The target was a bacterial helix-turn-helix transcriptional regulator.

Target sequence: MTSSNLAALGSRIKALRMAKGLTQAELAEKCGYEPLTVSRFERGAYSPAIDTLAAIAQVLDVPMQDFFSATGTDELVVEKLRHQICDMAYATSDASTLTRALAVLRKNLQGQ

Starting binder sequence: SKEEEKEEEEVEQVENEEFSEDDFEDEADDMEKYIEKEAGENKEALNIFKSGLKSLKSAYKGAKGDKKAQKEVVKQLVRLYFKARRVLRAQ

Every structure and outcome described here came from computation, and none was measured experimentally.

With arginine in place of the binder's Tyr34 and histidine in place of its Phe82, predicted binding fell. Tyr34 (helix 2) had rested against target Ala25 and Glu26 and hydrogen-bonded to Glu29, while Phe82 (helix 4) had lain against target Glu34. The variant could not be placed reliably, and either lost ring might have been responsible. The starting design remained the template.

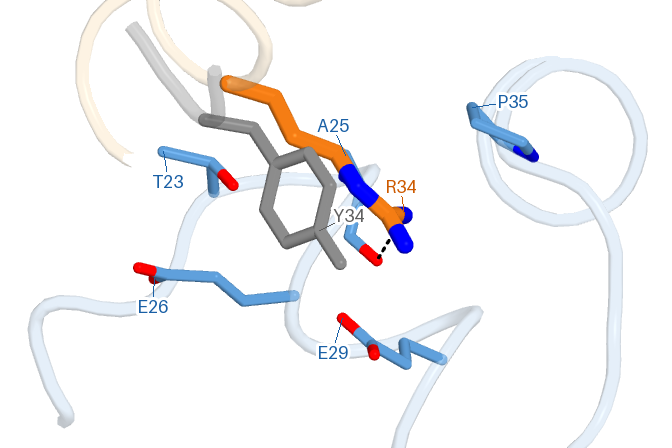
Arginine in place of Tyr34 near target Ala25, Glu26 and Glu29, with the old side chain gray, the new one orange and target residues blue. These views use one predicted model apiece and draw its polar contacts as dashes; the discussion ignores those that don't recur across predictions.

Glutamate in place of Asp30, together with histidine in place of Arg85, yielded a binder expected to grip less firmly than the template. Asp30 (helix 2) had hydrogen-bonded to the backbone of target Gln24 and Ala25, and Arg85 (helix 4) had formed a salt bridge with target Glu34. No dependable pose emerged. Glutamate may have overreached, or the mostly neutral histidine may have forfeited the bridge.

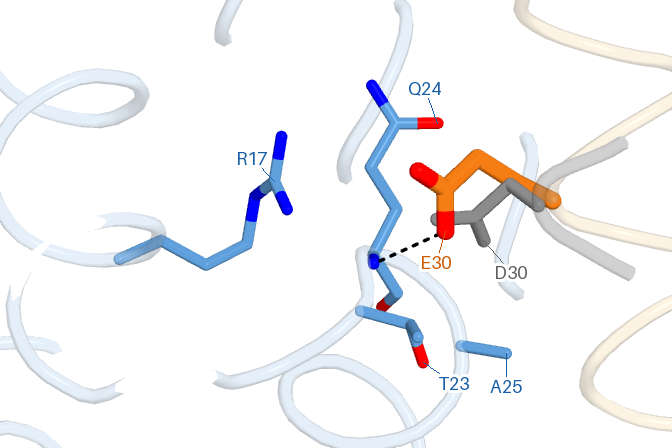
Glutamate in place of Asp30 near target Thr23, Gln24 and Ala25.

In the variant with only asparagine in place of Asp30, the modelled interaction was weakened and the pose uncertain. Asparagine keeps aspartate's size but lacks its charge. Read with the previous round, this suggested that the backbone of target Gln24 and Ala25 suited a short, charged hydrogen-bond acceptor.

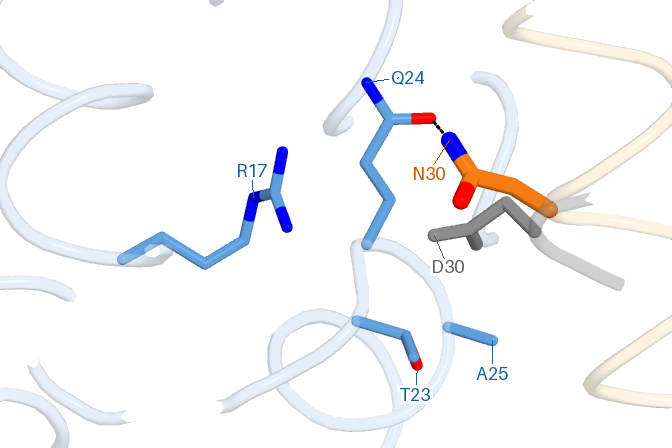
Asparagine in place of Asp30 near target Arg17, Gln24 and Ala25.

For isoleucine in place of Lys37, the computed verdict was worse. Lysine had reached from helix 2 to form a salt bridge with target Glu26. The short, uncharged isoleucine could not supply that bond, which probably explained why no convincing complex was found.

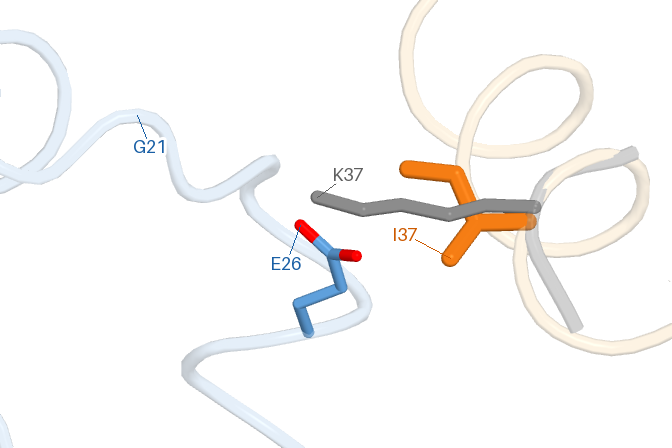
Isoleucine in place of Lys37 near target Gly21 and Glu26.

With glycine in place of Glu18 and arginine in place of Glu38, predicted binding dropped. Glu18, in a loop, had only grazed target Arg43, and Glu38 (helix 2) had sat near the like charge of target Glu26. Reversing that charge looked helpful, yet the pose became unreliable. The old contacts did not explain this, although glycine may have loosened the loop.

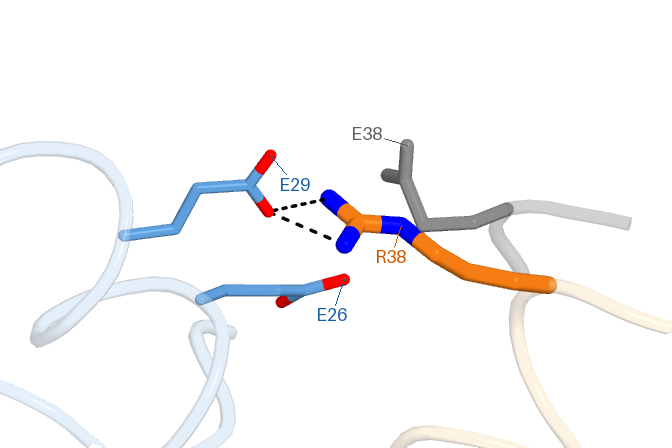
Arginine in place of Glu38 near target Glu26 and Glu29.

Glutamate in place of Asp29 and alanine in place of Val74 gave a binder predicted to hold less firmly. Neither original residue, in helices 2 and 4 respectively, had touched the target consistently. The uncertain pose therefore had no explanation in the contacts, and may have reflected a change in the binder's own fold.

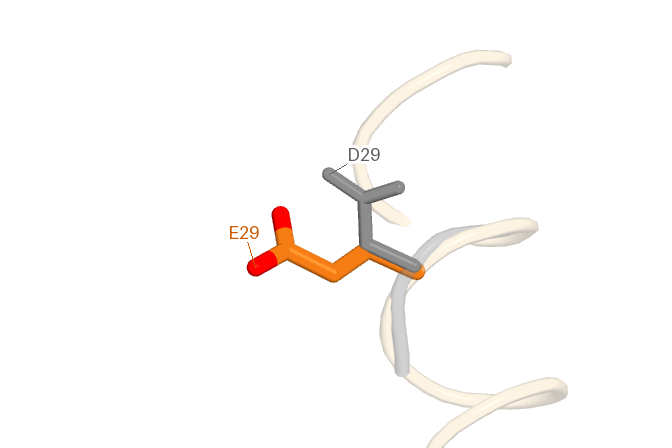
Glutamate in place of Asp29, overlaid on the earlier pose, with no target residue near enough to draw.

In the variant with histidine in place of Lys6 and glutamine in place of Glu17, the computed interaction was weakened. Lys6 (helix 1) had leaned on target Glu34, and the loop residue Glu17 had formed salt bridges with target Arg40 and Arg43. The variant had no trustworthy pose, and the two effects could not be separated.

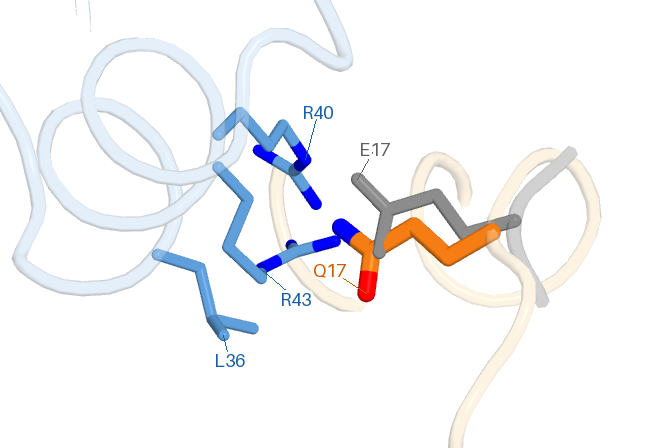
Glutamine in place of Glu17, overlaid on the earlier pose near target Leu36, Arg40 and Arg43.

For glutamine in place of Glu17 alone, the prediction was worse, again without a settled pose. Glutamine has nearly the shape of glutamate, so the loss pointed to the negative charge facing the target's two arginines. The starting design was still the template.

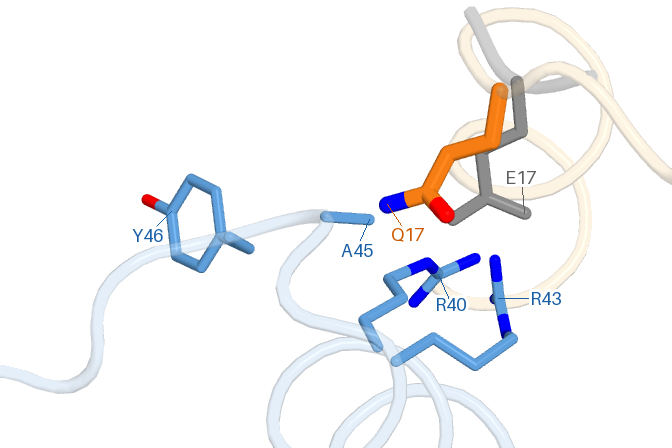
Glutamine in place of Glu17, overlaid on the earlier pose near target Arg40, Arg43, Ala45 and Tyr46.

With aspartate in place of Glu18 and glutamine in place of Glu27, predicted binding rose. Asp18 brushed target Arg43 as its predecessor had, and Gln27 (helix 2) retained both the packing against target Leu36 and the hydrogen bond to Ser39. These unchanged contacts revealed neither the cause nor the substitution responsible. Both substitutions entered the template.

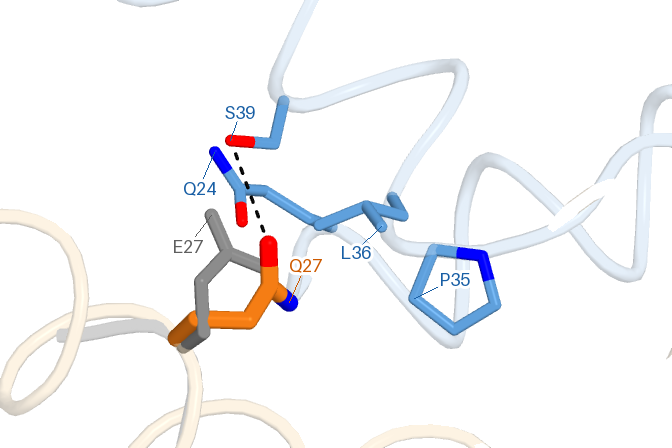
Glutamine in place of Glu27 near target Gln24, Leu36 and Ser39.

Serine in place of Glu10 yielded a binder expected to grip more firmly, and it became the template. Glu10 (helix 1) had pressed against target Glu34, hydrogen-bonded to Thr37 and formed a salt bridge with Arg40, whereas serine merely skimmed Glu34 and Leu36. The backbone of binder Gln13 gained a hydrogen bond to target Arg40, and binder Gln27 lost its packing on Leu36. Removing a negative charge beside target Glu34 may have outweighed the lost bonds.

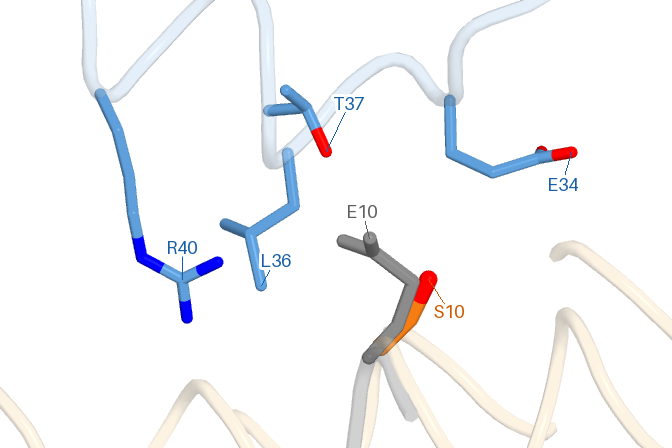
Serine in place of Glu10 near target Glu34, Leu36, Thr37 and Arg40.

In the variant with arginine in place of Lys37 and tryptophan in place of Val78, the modelled interaction was greatly strengthened. Arginine preserved the salt bridge to target Glu26 and a hydrogen bond to the Gly21 backbone, which lysine had also made in the template. Valine (helix 4) had scarcely reached target Leu36, but the broad tryptophan ring covered Pro35, Leu36 and Ser39. Elsewhere in the binder, Ser10 took over hydrogen bonding to target Arg40 from Gln13, Glu17 settled against target Ala45, and Lys6 left target Glu34. The new nonpolar packing was a plausible cause, though neither substitution was tested alone. Both were carried forward.

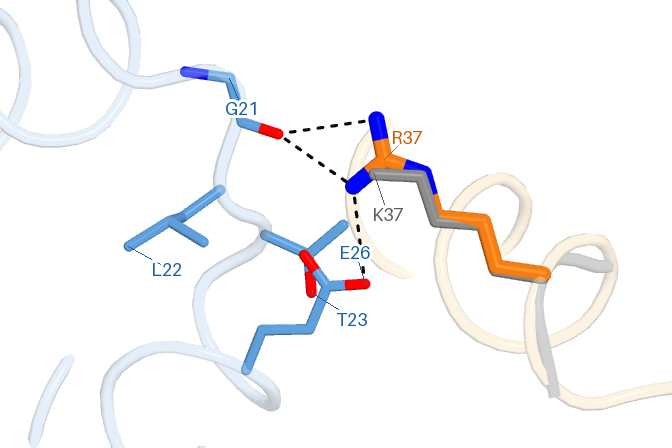
Arginine in place of Lys37 near target Gly21, Thr23 and Glu26, with the old binder overlaid on the new pose.

For asparagine in place of both Glu17 and Asp18, the computed verdict was far worse. The pair removed two negative charges from the loop facing target Arg40 and Arg43, and no reliable pose remained. Glu17 had carried the salt bridges while Asp18 made only a glancing contact, so position 17 was the likelier cause.

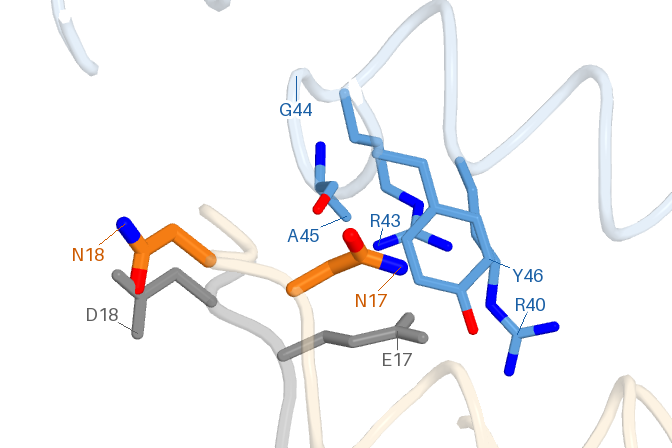
Asparagine in place of Glu17 and Asp18, overlaid on the earlier pose near target Arg40, Arg43 and Ala45.

With glutamine in place of Glu17, now on the tryptophan-bearing template, predicted binding fell sharply and the pose became doubtful. The added packing in helix 4 apparently could not compensate for the salt bridges to target Arg40 and Arg43.

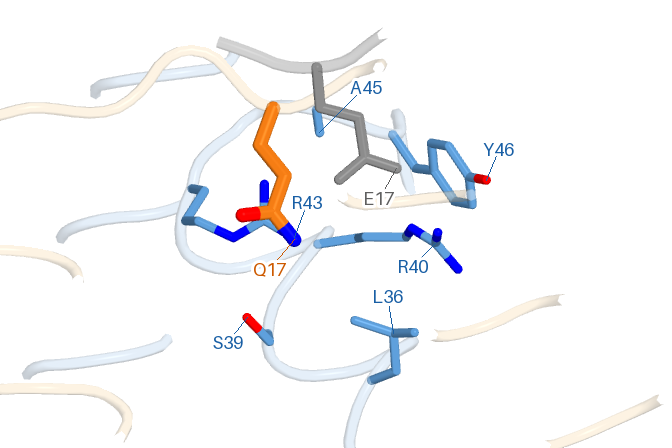
Glutamine in place of Glu17, overlaid on the earlier pose near target Ser39, Arg40, Arg43 and Ala45.

Methionine in place of Glu17, with histidine in place of Arg37, produced a binder expected to hold far less firmly. It had no credible pose. Neither new side chain was suited to replace the salt bridges, to target Arg40 and Arg43 from position 17 and to target Glu26 from position 37, and both losses may have contributed.

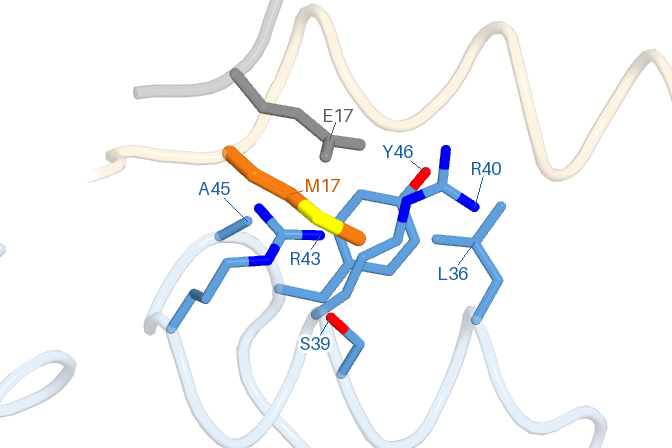
Methionine in place of Glu17, overlaid on the earlier pose near target Arg40, Arg43 and Ala45.

In the variant with glutamine in place of Ser10 and glutamate in place of Gln13, the modelled interaction was roughly preserved. Position 10 kept its backbone hydrogen bond to target Arg40 but lost the side-chain one. Glu13 (helix 1) turned faint contacts into a salt bridge with target Arg40 and a hydrogen bond to Tyr46, and binder Val14 met target Leu36. Gains and losses may have cancelled, and the template was retained.

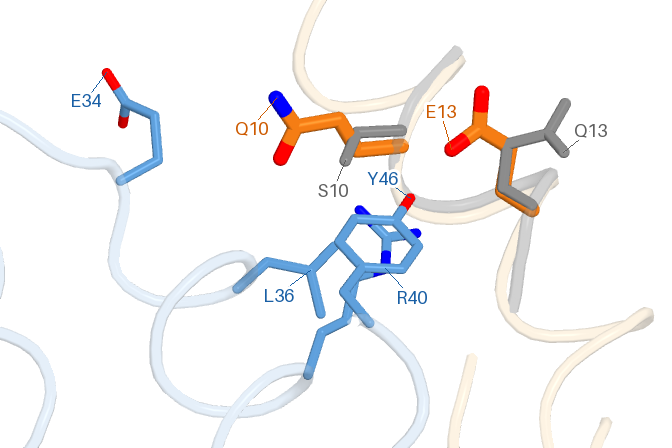
Glutamine in place of Ser10 and glutamate in place of Gln13 near target Leu36, Arg40 and Tyr46.

For alanine in place of Ser10 and serine in place of Phe19, the prediction was far worse. Alanine kept only the backbone hydrogen bond to target Arg40. The loop residue Phe19 had by then lain against target Arg43, and serine made no lasting contact. A new salt bridge from binder Arg85 to target Glu34 did not offset these losses, whose separate shares were unknown.

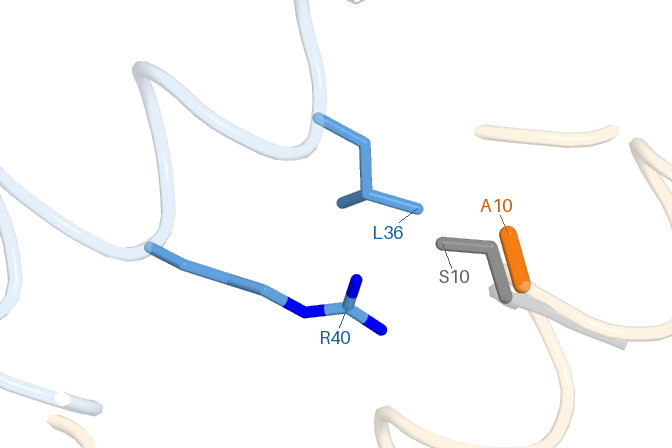
Alanine in place of Ser10 near target Leu36 and Arg40.

With tyrosine in place of Asp26 and lysine in place of Arg37, predicted binding declined. Tyrosine (helix 2) exchanged a salt bridge with target Lys14 for packing against it and a hydrogen bond to target Arg17. Lysine kept the bonds to target Gly21 and Glu26 but no longer lay closely against Glu26. Either change could have accounted for the decline.

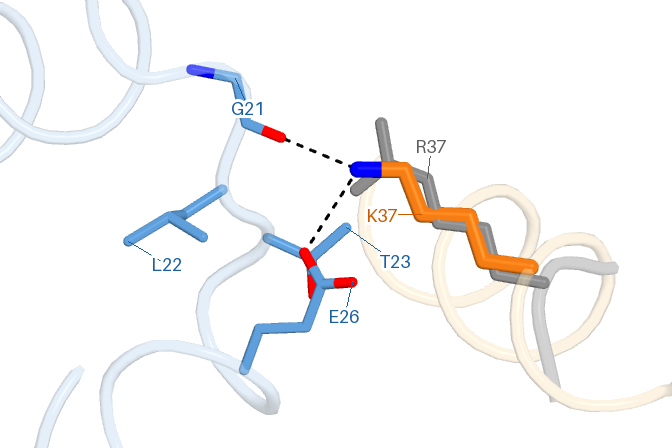
Lysine in place of Arg37 near target Gly21, Thr23 and Glu26.

Glutamine in place of Phe19 yielded a binder expected to grip less firmly than the template. Glutamine made only slight contact with target Arg43, although binder Asp23 moved against that residue and binder Arg85 traded packing on target Pro35 for a salt bridge with Glu34. Together with the serine variant, this suggested that the arginine was better served by an aromatic ring than by a polar side chain.

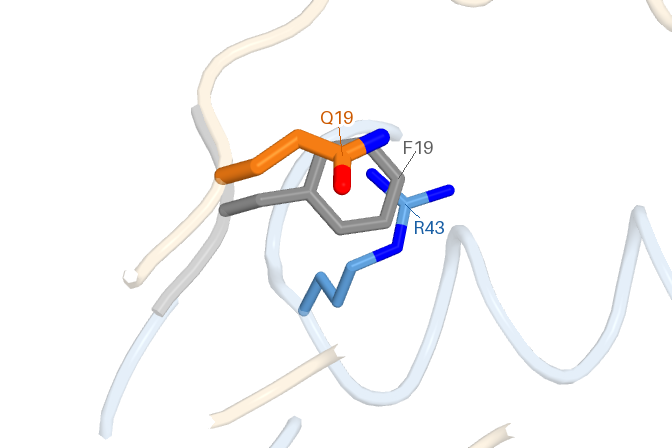
Glutamine in place of Phe19 near target Arg43.

The best design came from the eleventh round and carried Ser10, Asp18, Gln27, Arg37 and Trp78. It was predicted to bind far better than the starting design, with a confidently modelled interface.

Final binder sequence: SKEEEKEEESVEQVENEDFSEDDFEDQADDMEKYIEREAGENKEALNIFKSGLKSLKSAYKGAKGDKKAQKEVVKQLWRLYFKARRVLRAQ

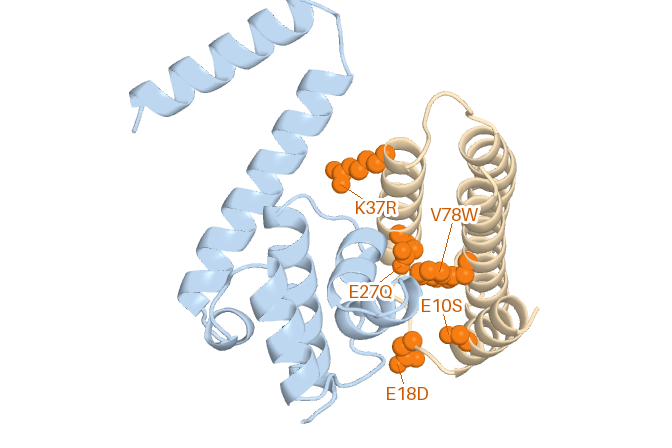
The final complex, with the target pale blue, the binder pale orange and the side chains that differ from the start as orange spheres.

The predictions favored a binder with glutamate at position 17, bridging target Arg40 and Arg43, and phenylalanine at 19, lying against Arg43. At position 10, near target Glu34 and Arg40, serine was preferred to glutamate. Along helix 2, they favored aspartate at 30, engaging target Arg17 and the Gln24 backbone, and a long, positively charged residue at 37, facing target Glu26.

Support for the remaining positions came only from paired substitutions. These were consistent with aspartate at 26 against target Lys14, glutamine at 27 bonding to target Gln24 and Ser39, tyrosine at 34 spanning target Thr23 to Glu29, and tryptophan at 78 covering target Pro35, Leu36 and Ser39. The changes most clearly disfavored in the predictions were neutralizing position 17 or 30, putting a short hydrophobic residue at 37, and exchanging the ring at 19 for a polar side chain.